# Sequence variants of a minibinder against a PqqD family protein

The target is a bacterial PqqD family protein.

Target sequence: METIDTILDFLRREGRLTELAVSPSGFVFDPRSGQSYTLNPTGVFFLTQLRDGGDAATAASAAAEQFGVSCALTRGAVEGFVRQLKRVLA

Starting binder sequence: SDEALVQSVVDFLDVIEQLSPRKVARYLPAVLRHFRIYKRIVEELKRRAPAGAAEAERYLNRAKDKIVAAVAAAGGEVTADDLGLN

Predicted structure:
Amino acid sequence: METIDTILDFLRREGRLTELAVSPSGFVFDPRSGQSYTLNPTGVFFLTQLRDGGDAATAASAAAEQFGVSCALTRGAVEGFVRQLKRVLA
Amino acid sequence: SDEALVQSVVDFLDVIEQLSPRKVARYLPAVLRHFRIYKRIVEELKRRAPAGAAEAERYLNRAKDKIVAAVAAAGGEVTADDLGLN
């Protein structure tokens, strides 16, 4: 199983995270593939943190604080989010 | 709902405004395909909710102007008609 840090390194080297255009409502356009997606508020938060160069552990901790939930929950959530990004962007 | 359809056109404008002129020009087929989807949404709104359609059309026209300007900046003079946006 590929680690989430390895996935993030790949997506960043390929410019995939910065190439996305994201509206405040969670609408996302990927101009390279021509696909669009909808993110919930948690997904928007994760994408913003990760686009700004934060690692997964930092994004999980920030989300726990932001949404008032446990770090264990947000660590699982950010891992799922990063794996989904690989599936739709790679 | 009619309000959700108007919001979808707002969302489209927001993402188009984030794209640099070079990205708009580079990925133009995808941008135009999406524009045509929202143009159809505005046309449907004109039939069922004219007040909302007027609002959505203003957002669509701003997106159209951005696309035209981006293509012009990348490669020369073009019009919305040249791109099939009208």
């Amino acid at each position: 199983m590929e680690t989430i840090d390895t996935i993030l390194d790949f997506l960043r080297r390929e410019g995939r995270l910065t190439e996305l255009a994201v509206s405040p409502s969670g609408f996302v356009f990927d101009p390279r593939s021509g696909q669009s997606y909808t993110l919930n508020p948690t997904g928007v938060f994760f994408l913003t943190q990760l686009r700004d160069g934060g690692d997964a552990a930092t994004a999980a901790s920030a989300a726990a604080e932001q949404f008032g939930v446990s770090c264990a929950l947000t660590r699982g959530a950010v891992e799922g989010f990063v794996r989904q990004l690989k599936r739709v962007l790679a | 709902s009619d309000e959700a359809l108007v919001q979808s056109v707002v969302d489209f404008l927001d993402v188009i405004e984030q794209l640099s002129p070079r990205k708009v020009a580079r990925y133009l087929p995808a941008v135009l395909r999406h524009f045509r989807i929202y143009k159809r949404i505005v046309e449907e709104l004109k039939r069922r909710a004219p007040a909302g359609a007027a609002e959505a059309e203003r957002y669509l026209n701003r997106a159209k102007d951005k696309i035209v300007a981006a293509v012009a900046a990348a490669g020369g003079e073009v019009t919305a008609d040249d791109l099939g946006l009208n």

The structures and the binding effects described here are all computed, the latter from a model's own score of the interface, and none has been measured.

## The E19 contact and the edge at A21 and V22

The K23G mutant changes a residue in the binder's helix 2. In the baseline, which is the starting design, the K23 side chain lies against E19, in a helix of the target. The substitution is expected to reduce affinity. The model no longer places residue 23 reliably, so no new contact can be read. Glycine has no side chain with which to cover E19, and this probably accounts for the loss. The baseline keeps K23.

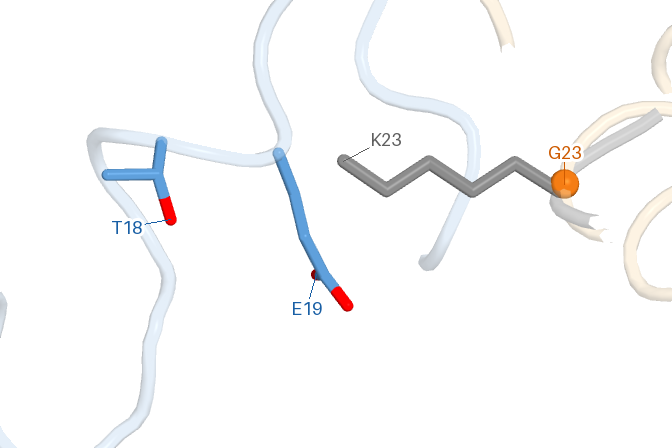
Close-up of K23G, with the old side chain in gray, the new one in orange and target residues T18 and E19 in blue. These views use one predicted model apiece and draw its polar contacts as dashes; a bond that most other predictions lack is treated as absent in the text.

The Q18I mutant alters the end of the binder's helix 1. Q18 rests against A21 on a target strand, and its side chain hydrogen-bonds to the backbone of V22. With isoleucine there, the design is expected to be a weaker binder, and the position of the new side chain is uncertain. Isoleucine can still offer a nonpolar surface to A21, but its side chain cannot hydrogen-bond, so the lost bond to V22 is the likely cause. Q18 stays.

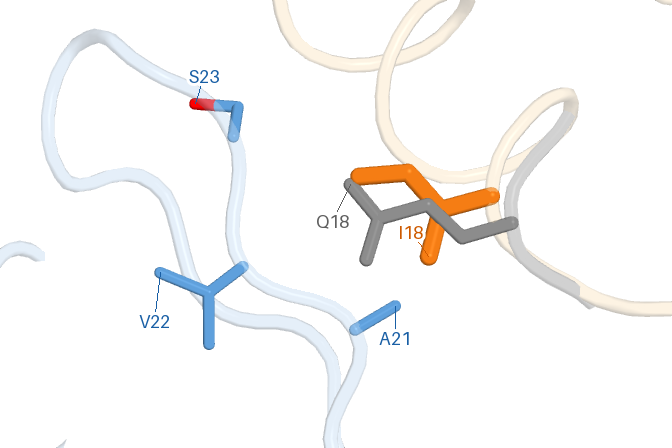
Close-up of Q18I, with target residues A21, V22 and S23 drawn.

The D11R/Q18R/Y27H mutant carries three substitutions. In the baseline, D11 in helix 1 hydrogen-bonds to S25 and lies against S23 and F27. Q18 makes the contacts just described. Y27, in a binder loop, hydrogen-bonds to E19 and covers P31 and R32 in a target loop. The mutant is expected to be a much weaker binder, and none of the three new side chains has a dependable placement. Two of the changes put a positive charge where the baseline has an acidic or a neutral side chain, which may contribute, but the separate effects cannot be told apart. The baseline is unchanged.

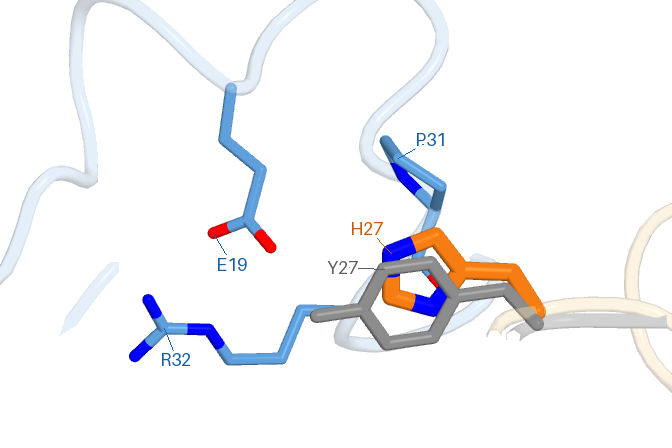
Close-up of Y27H from the D11R/Q18R/Y27H mutant, laid onto the earlier design's pose, with target residues E19, P31 and R32 drawn.

## Helix 1 over S23, P24 and S25

The D14H mutant changes a helix 1 residue at the rim of the interface, where D14 makes only slight contact with S23 and P24 of the target. The mutant is expected to bind about as well as the baseline. H14 now rests against P24, but this extra contact brings no predicted gain. Perhaps a residue so loosely engaged has little influence on binding. D14 is retained.

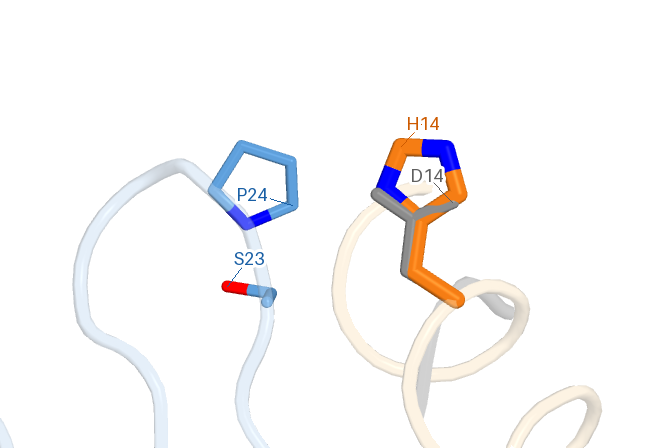
Close-up of D14H, with target residues S23 and P24 drawn.

The D11V mutant replaces the helix 1 aspartate that hydrogen-bonds to S25 and lies against S23 and F27. Valine is expected to reduce affinity severely, and its modelled position is not reliable enough to give contacts. Valine could still meet F27, but its side chain has neither charge nor hydrogen-bonding ability to offer the two serines. That mismatch is the likely reason for the loss, and D11 remains in the baseline.

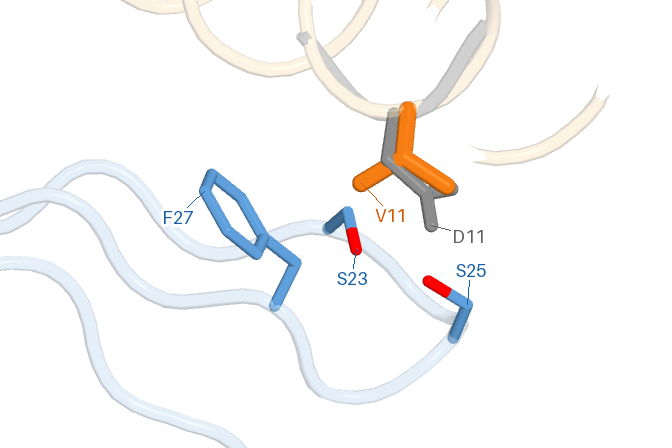
Close-up of D11V, with target residues S23, S25 and F27 drawn.

The D11S mutant places a small polar residue at the same position, facing the same S23, S25 and F27. It too is expected to be a weaker binder, though the predicted drop is smaller than with valine. Again the model does not settle on a clear arrangement. Serine can hydrogen-bond, but it is shorter than aspartate and uncharged, so it may be a poorer partner for S25. The baseline still carries D11.

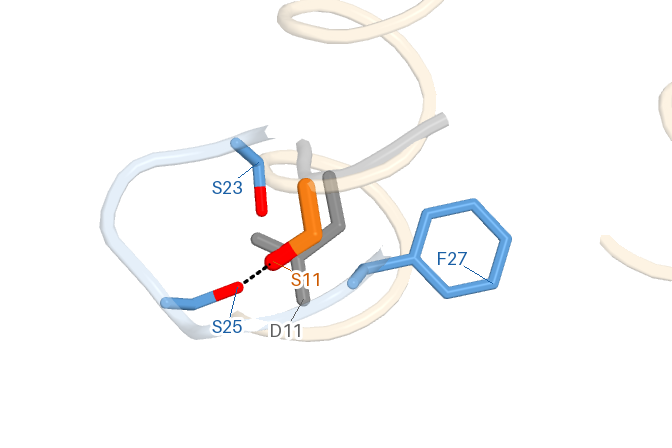
Close-up of D11S, with target residues S23, S25 and F27 drawn.

## Helix 3 and the loop leading to G34

The R33K mutant modifies helix 3 of the binder, where the R33 side chain hydrogen-bonds to the backbone of G34 on a target strand. The mutant is expected to match the baseline closely in affinity. K33 keeps the positive charge but has only a faint contact with G34, and the hydrogen bond is gone. The bond therefore seems to add little to the predicted binding. R33 is kept.

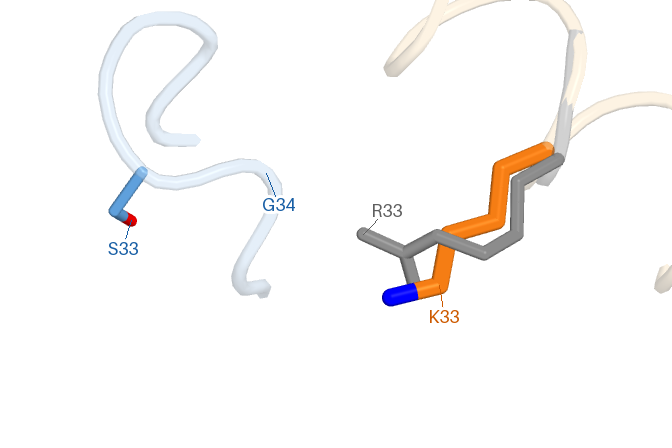
Close-up of R33K, with target residues S33 and G34 drawn.

The L19H/A30S/R33M mutant combines a loop substitution with two in helix 3. L19 lies against F29 on a target strand, A30 lightly touches F29, P31 and G34, and R33 makes its hydrogen bond to G34. Together the changes are expected to weaken binding greatly, and the new contacts cannot be read with confidence. Histidine is more polar than leucine and may suit F29 less well, but the mutant does not show which substitution does the damage. None is carried forward.

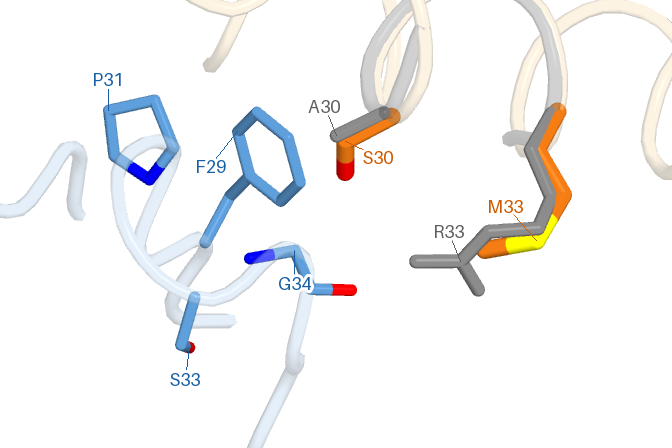
Close-up of R33M and A30S from the L19H/A30S/R33M mutant, laid onto the earlier design's pose, with target residues F29, P31, S33 and G34 drawn.

The F12L/D14L/A30V mutant changes two helix 1 residues and one in helix 3. All three begin with light contacts: F12 with F27, D14 with S23 and P24, and A30 with F29, P31 and G34. The mutant is expected to be a far weaker binder, and its side chains have no trustworthy placement. It loses an aromatic ring near F27, loses a charge near S23 and gains bulk at A30. Any of these could matter, and the combination does not separate them. The baseline stays as it was.

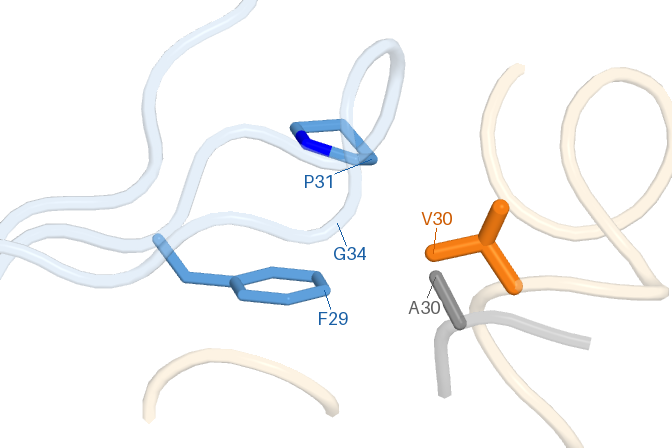
Close-up of A30V from the F12L/D14L/A30V mutant, with target residues F29, P31 and G34 drawn.

## The aromatic strand at F27 and F29

The H34L mutant changes a helix 3 residue whose side chain lies against F29 in the middle of the target surface. This substitution is expected to enhance affinity by a large margin. L34 keeps the contact with F29, while Y38 of the binder newly reaches F27. In exchange, V31 loses its contact with F29 and R33 its hydrogen bond to G34. Leucine is less polar than histidine, and this probably suits the aromatic face of F29 better. H34L becomes part of the baseline.

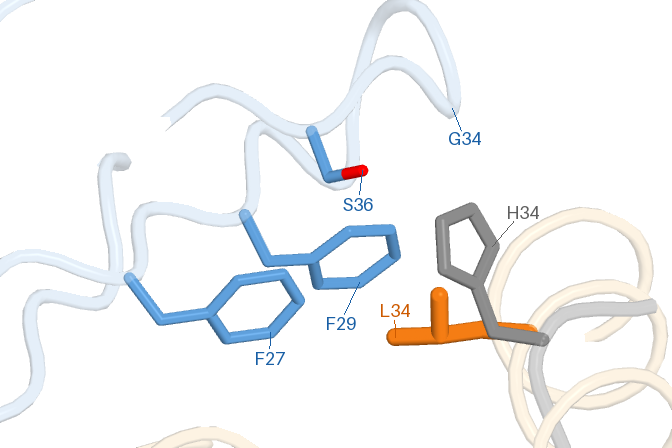
Close-up of H34L, with target residues F27, F29, G34 and S36 drawn.

The D11Y/V15L/L19M mutant makes three substitutions in this new baseline. D11 hydrogen-bonds to S25 and touches F27. V15, also in helix 1, lies against A21, V22, F27 and F29, and L19 covers F29. The mutant is expected to bind far more weakly, and the model gives no clear view of the replacements. Tyrosine removes the negative charge at position 11 and is much larger, which may be part of the cause. The shares of V15L and L19M remain unknown. All three original residues are kept.

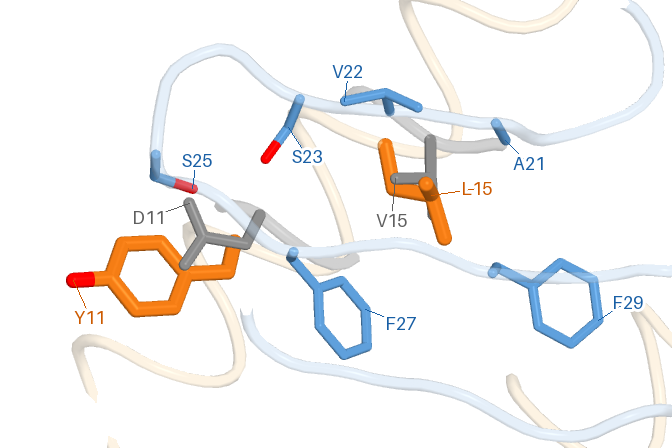
Close-up of V15L and D11Y from the D11Y/V15L/L19M mutant, with target residues A21, V22, S23, S25, F27 and F29 drawn.

## The rim at S23 and the helix 2 contact

The D14T mutant returns to the rim, where D14 only brushes S23 and P24. Its predicted affinity is practically that of the baseline. T14 settles against S23, and neighbouring D11 also gains contact with S23, yet neither change brings a computed benefit. Threonine is small and polar, so it may simply be tolerated beside the serine. D14 stays in place.

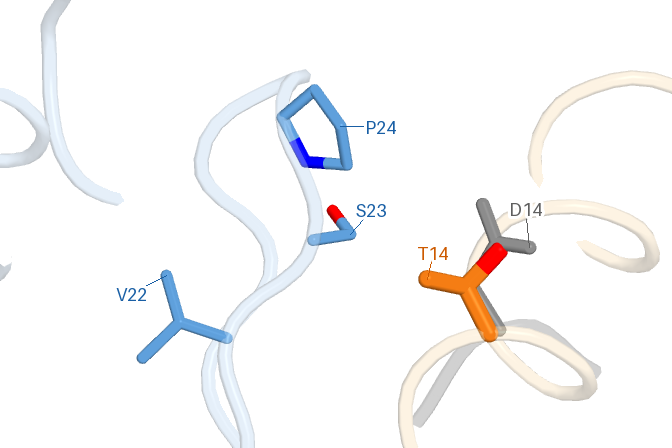
Close-up of D14T, with target residues V22, S23 and P24 drawn.

The K23L mutant changes the helix 2 residue near E19. In the current baseline, the K23 side chain hydrogen-bonds to the backbone of T18 in the target. Leucine is expected to make a stronger binder. L23 gives up that bond and lies against E19, while L19 gains a contact with P31. A nonpolar side chain of this size can cover the surface at E19 without a charge, which may explain the gain. K23L joins H34L in the baseline.

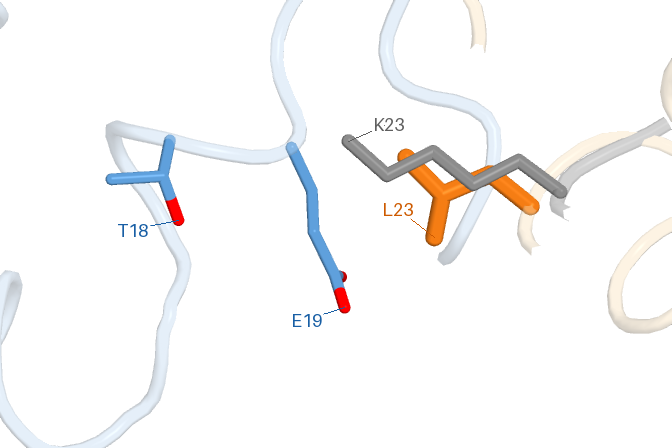
Close-up of K23L, with target residues T18 and E19 drawn.

## Helix positions without steady target contact

The V6Y/P21N/L45F mutant changes helix 1, helix 2 and helix 3 at once. None of the three original residues has a lasting contact with the target. The mutant is expected to enhance affinity, although Y6, N21 and F45 make no steady target contact either. The contacts do not explain the gain. An indirect effect through the binder itself is possible, but the contribution of each substitution is unknown. All three are carried forward.

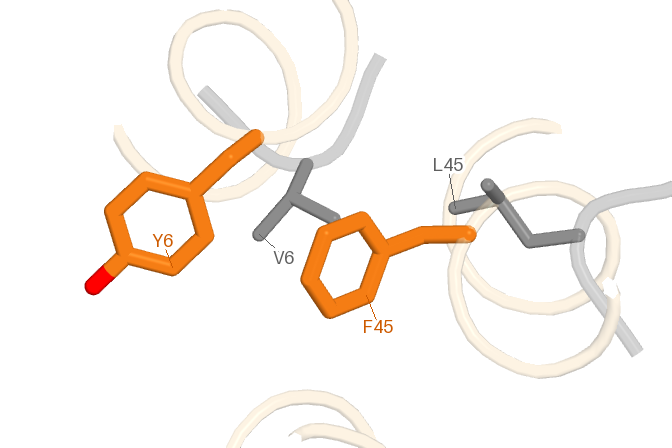
Close-up of V6Y and L45F from the V6Y/P21N/L45F mutant, with no target residue close enough to be drawn.

The I37S mutant alters a helix 3 residue that likewise has no steady contact with the target. The substitution is expected to leave affinity essentially unchanged. S37 makes no lasting contact, so the exchange of a nonpolar for a polar side chain does not alter the interface directly. I37 is retained.

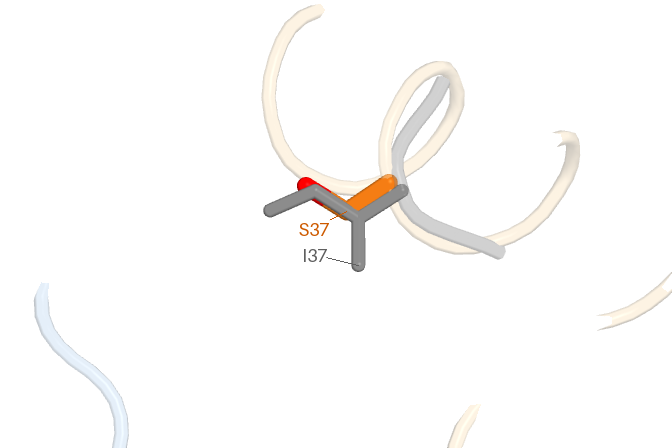
Close-up of I37S, with no target residue close enough to be drawn.

## V31 beside F29

The V31I mutant enlarges a helix 3 side chain that just touches F29. It is expected to be a weaker binder than the baseline. I31 does lie more fully against F29, but L19 loses its contact with P31. The larger side chain may disturb its surroundings enough to cancel what it gains. V31 therefore stays.

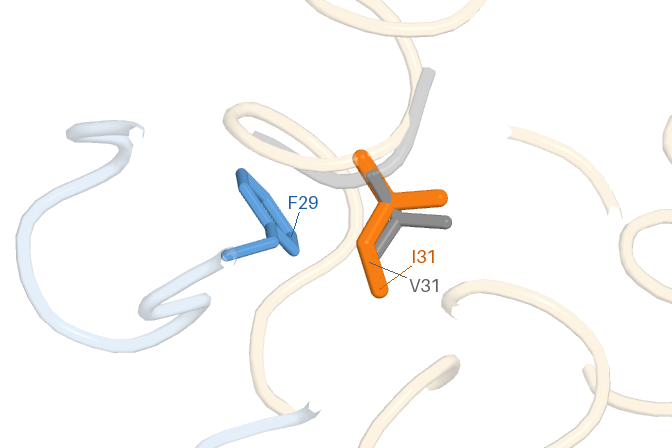
Close-up of V31I, with target residue F29 drawn.

## The complete design

The best design overall is the baseline carrying H34L, K23L and V6Y/P21N/L45F. It is expected to be a much stronger binder than the starting design, and its interface is modelled with confidence.

Final binder sequence: SDEALYQSVVDFLDVIEQLSNRLVARYLPAVLRLFRIYKRIVEEFKRRAPAGAAEAERYLNRAKDKIVAAVAAAGGEVTADDLGLN

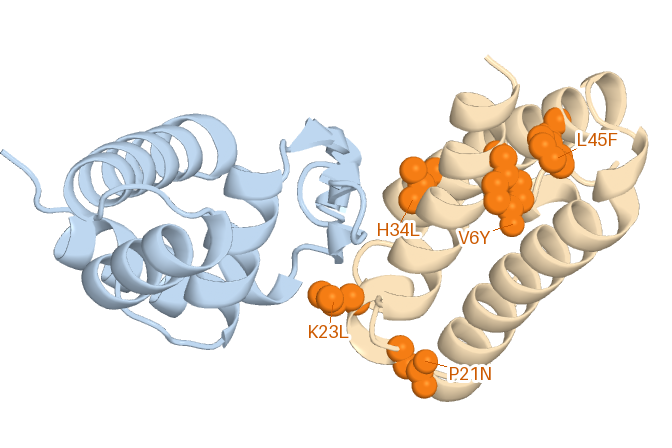
The whole final complex, with the target in pale blue, the binder in pale orange and the side chains that differ from the start as orange spheres.

## What this target wants from a binder

The predictions favor a nonpolar centre with polar contacts around it. The centre is F27 and F29 of the target, met in the final model by F12, V15, L19 and L34. Position 34 gives the clearest lesson, since leucine is strongly preferred there to histidine. Position 31 favors valine over the larger isoleucine. Changes at F12, V15, L19 and A30 appear only in combinations that are predicted to fail, so keeping these residues is prudent rather than proven.

At the serines S23 and S25, position 11 calls for aspartate. Valine and serine are each predicted to be worse, and arginine and tyrosine occur only in poor combinations. Position 18 favors glutamine, which reaches the backbone of V22, over isoleucine. Position 14 accepts aspartate, histidine or threonine about equally.

Near E19, position 23 needs a side chain of some length. Leucine is favored over lysine, and glycine is worse than lysine. Y27 covers E19, P31 and R32 and is best left alone, although its replacement was never isolated. The hydrogen bond from R33 to G34 looks dispensable.

The predictions advise against removing the charge at position 11, the hydrogen-bonding side chain at position 18 or the side chain at position 23. They also suggest that added contact is not enough by itself, as D14H, D14T and V31I show. Residues away from the target can still matter, but the reason for the gain from V6Y/P21N/L45F remains open.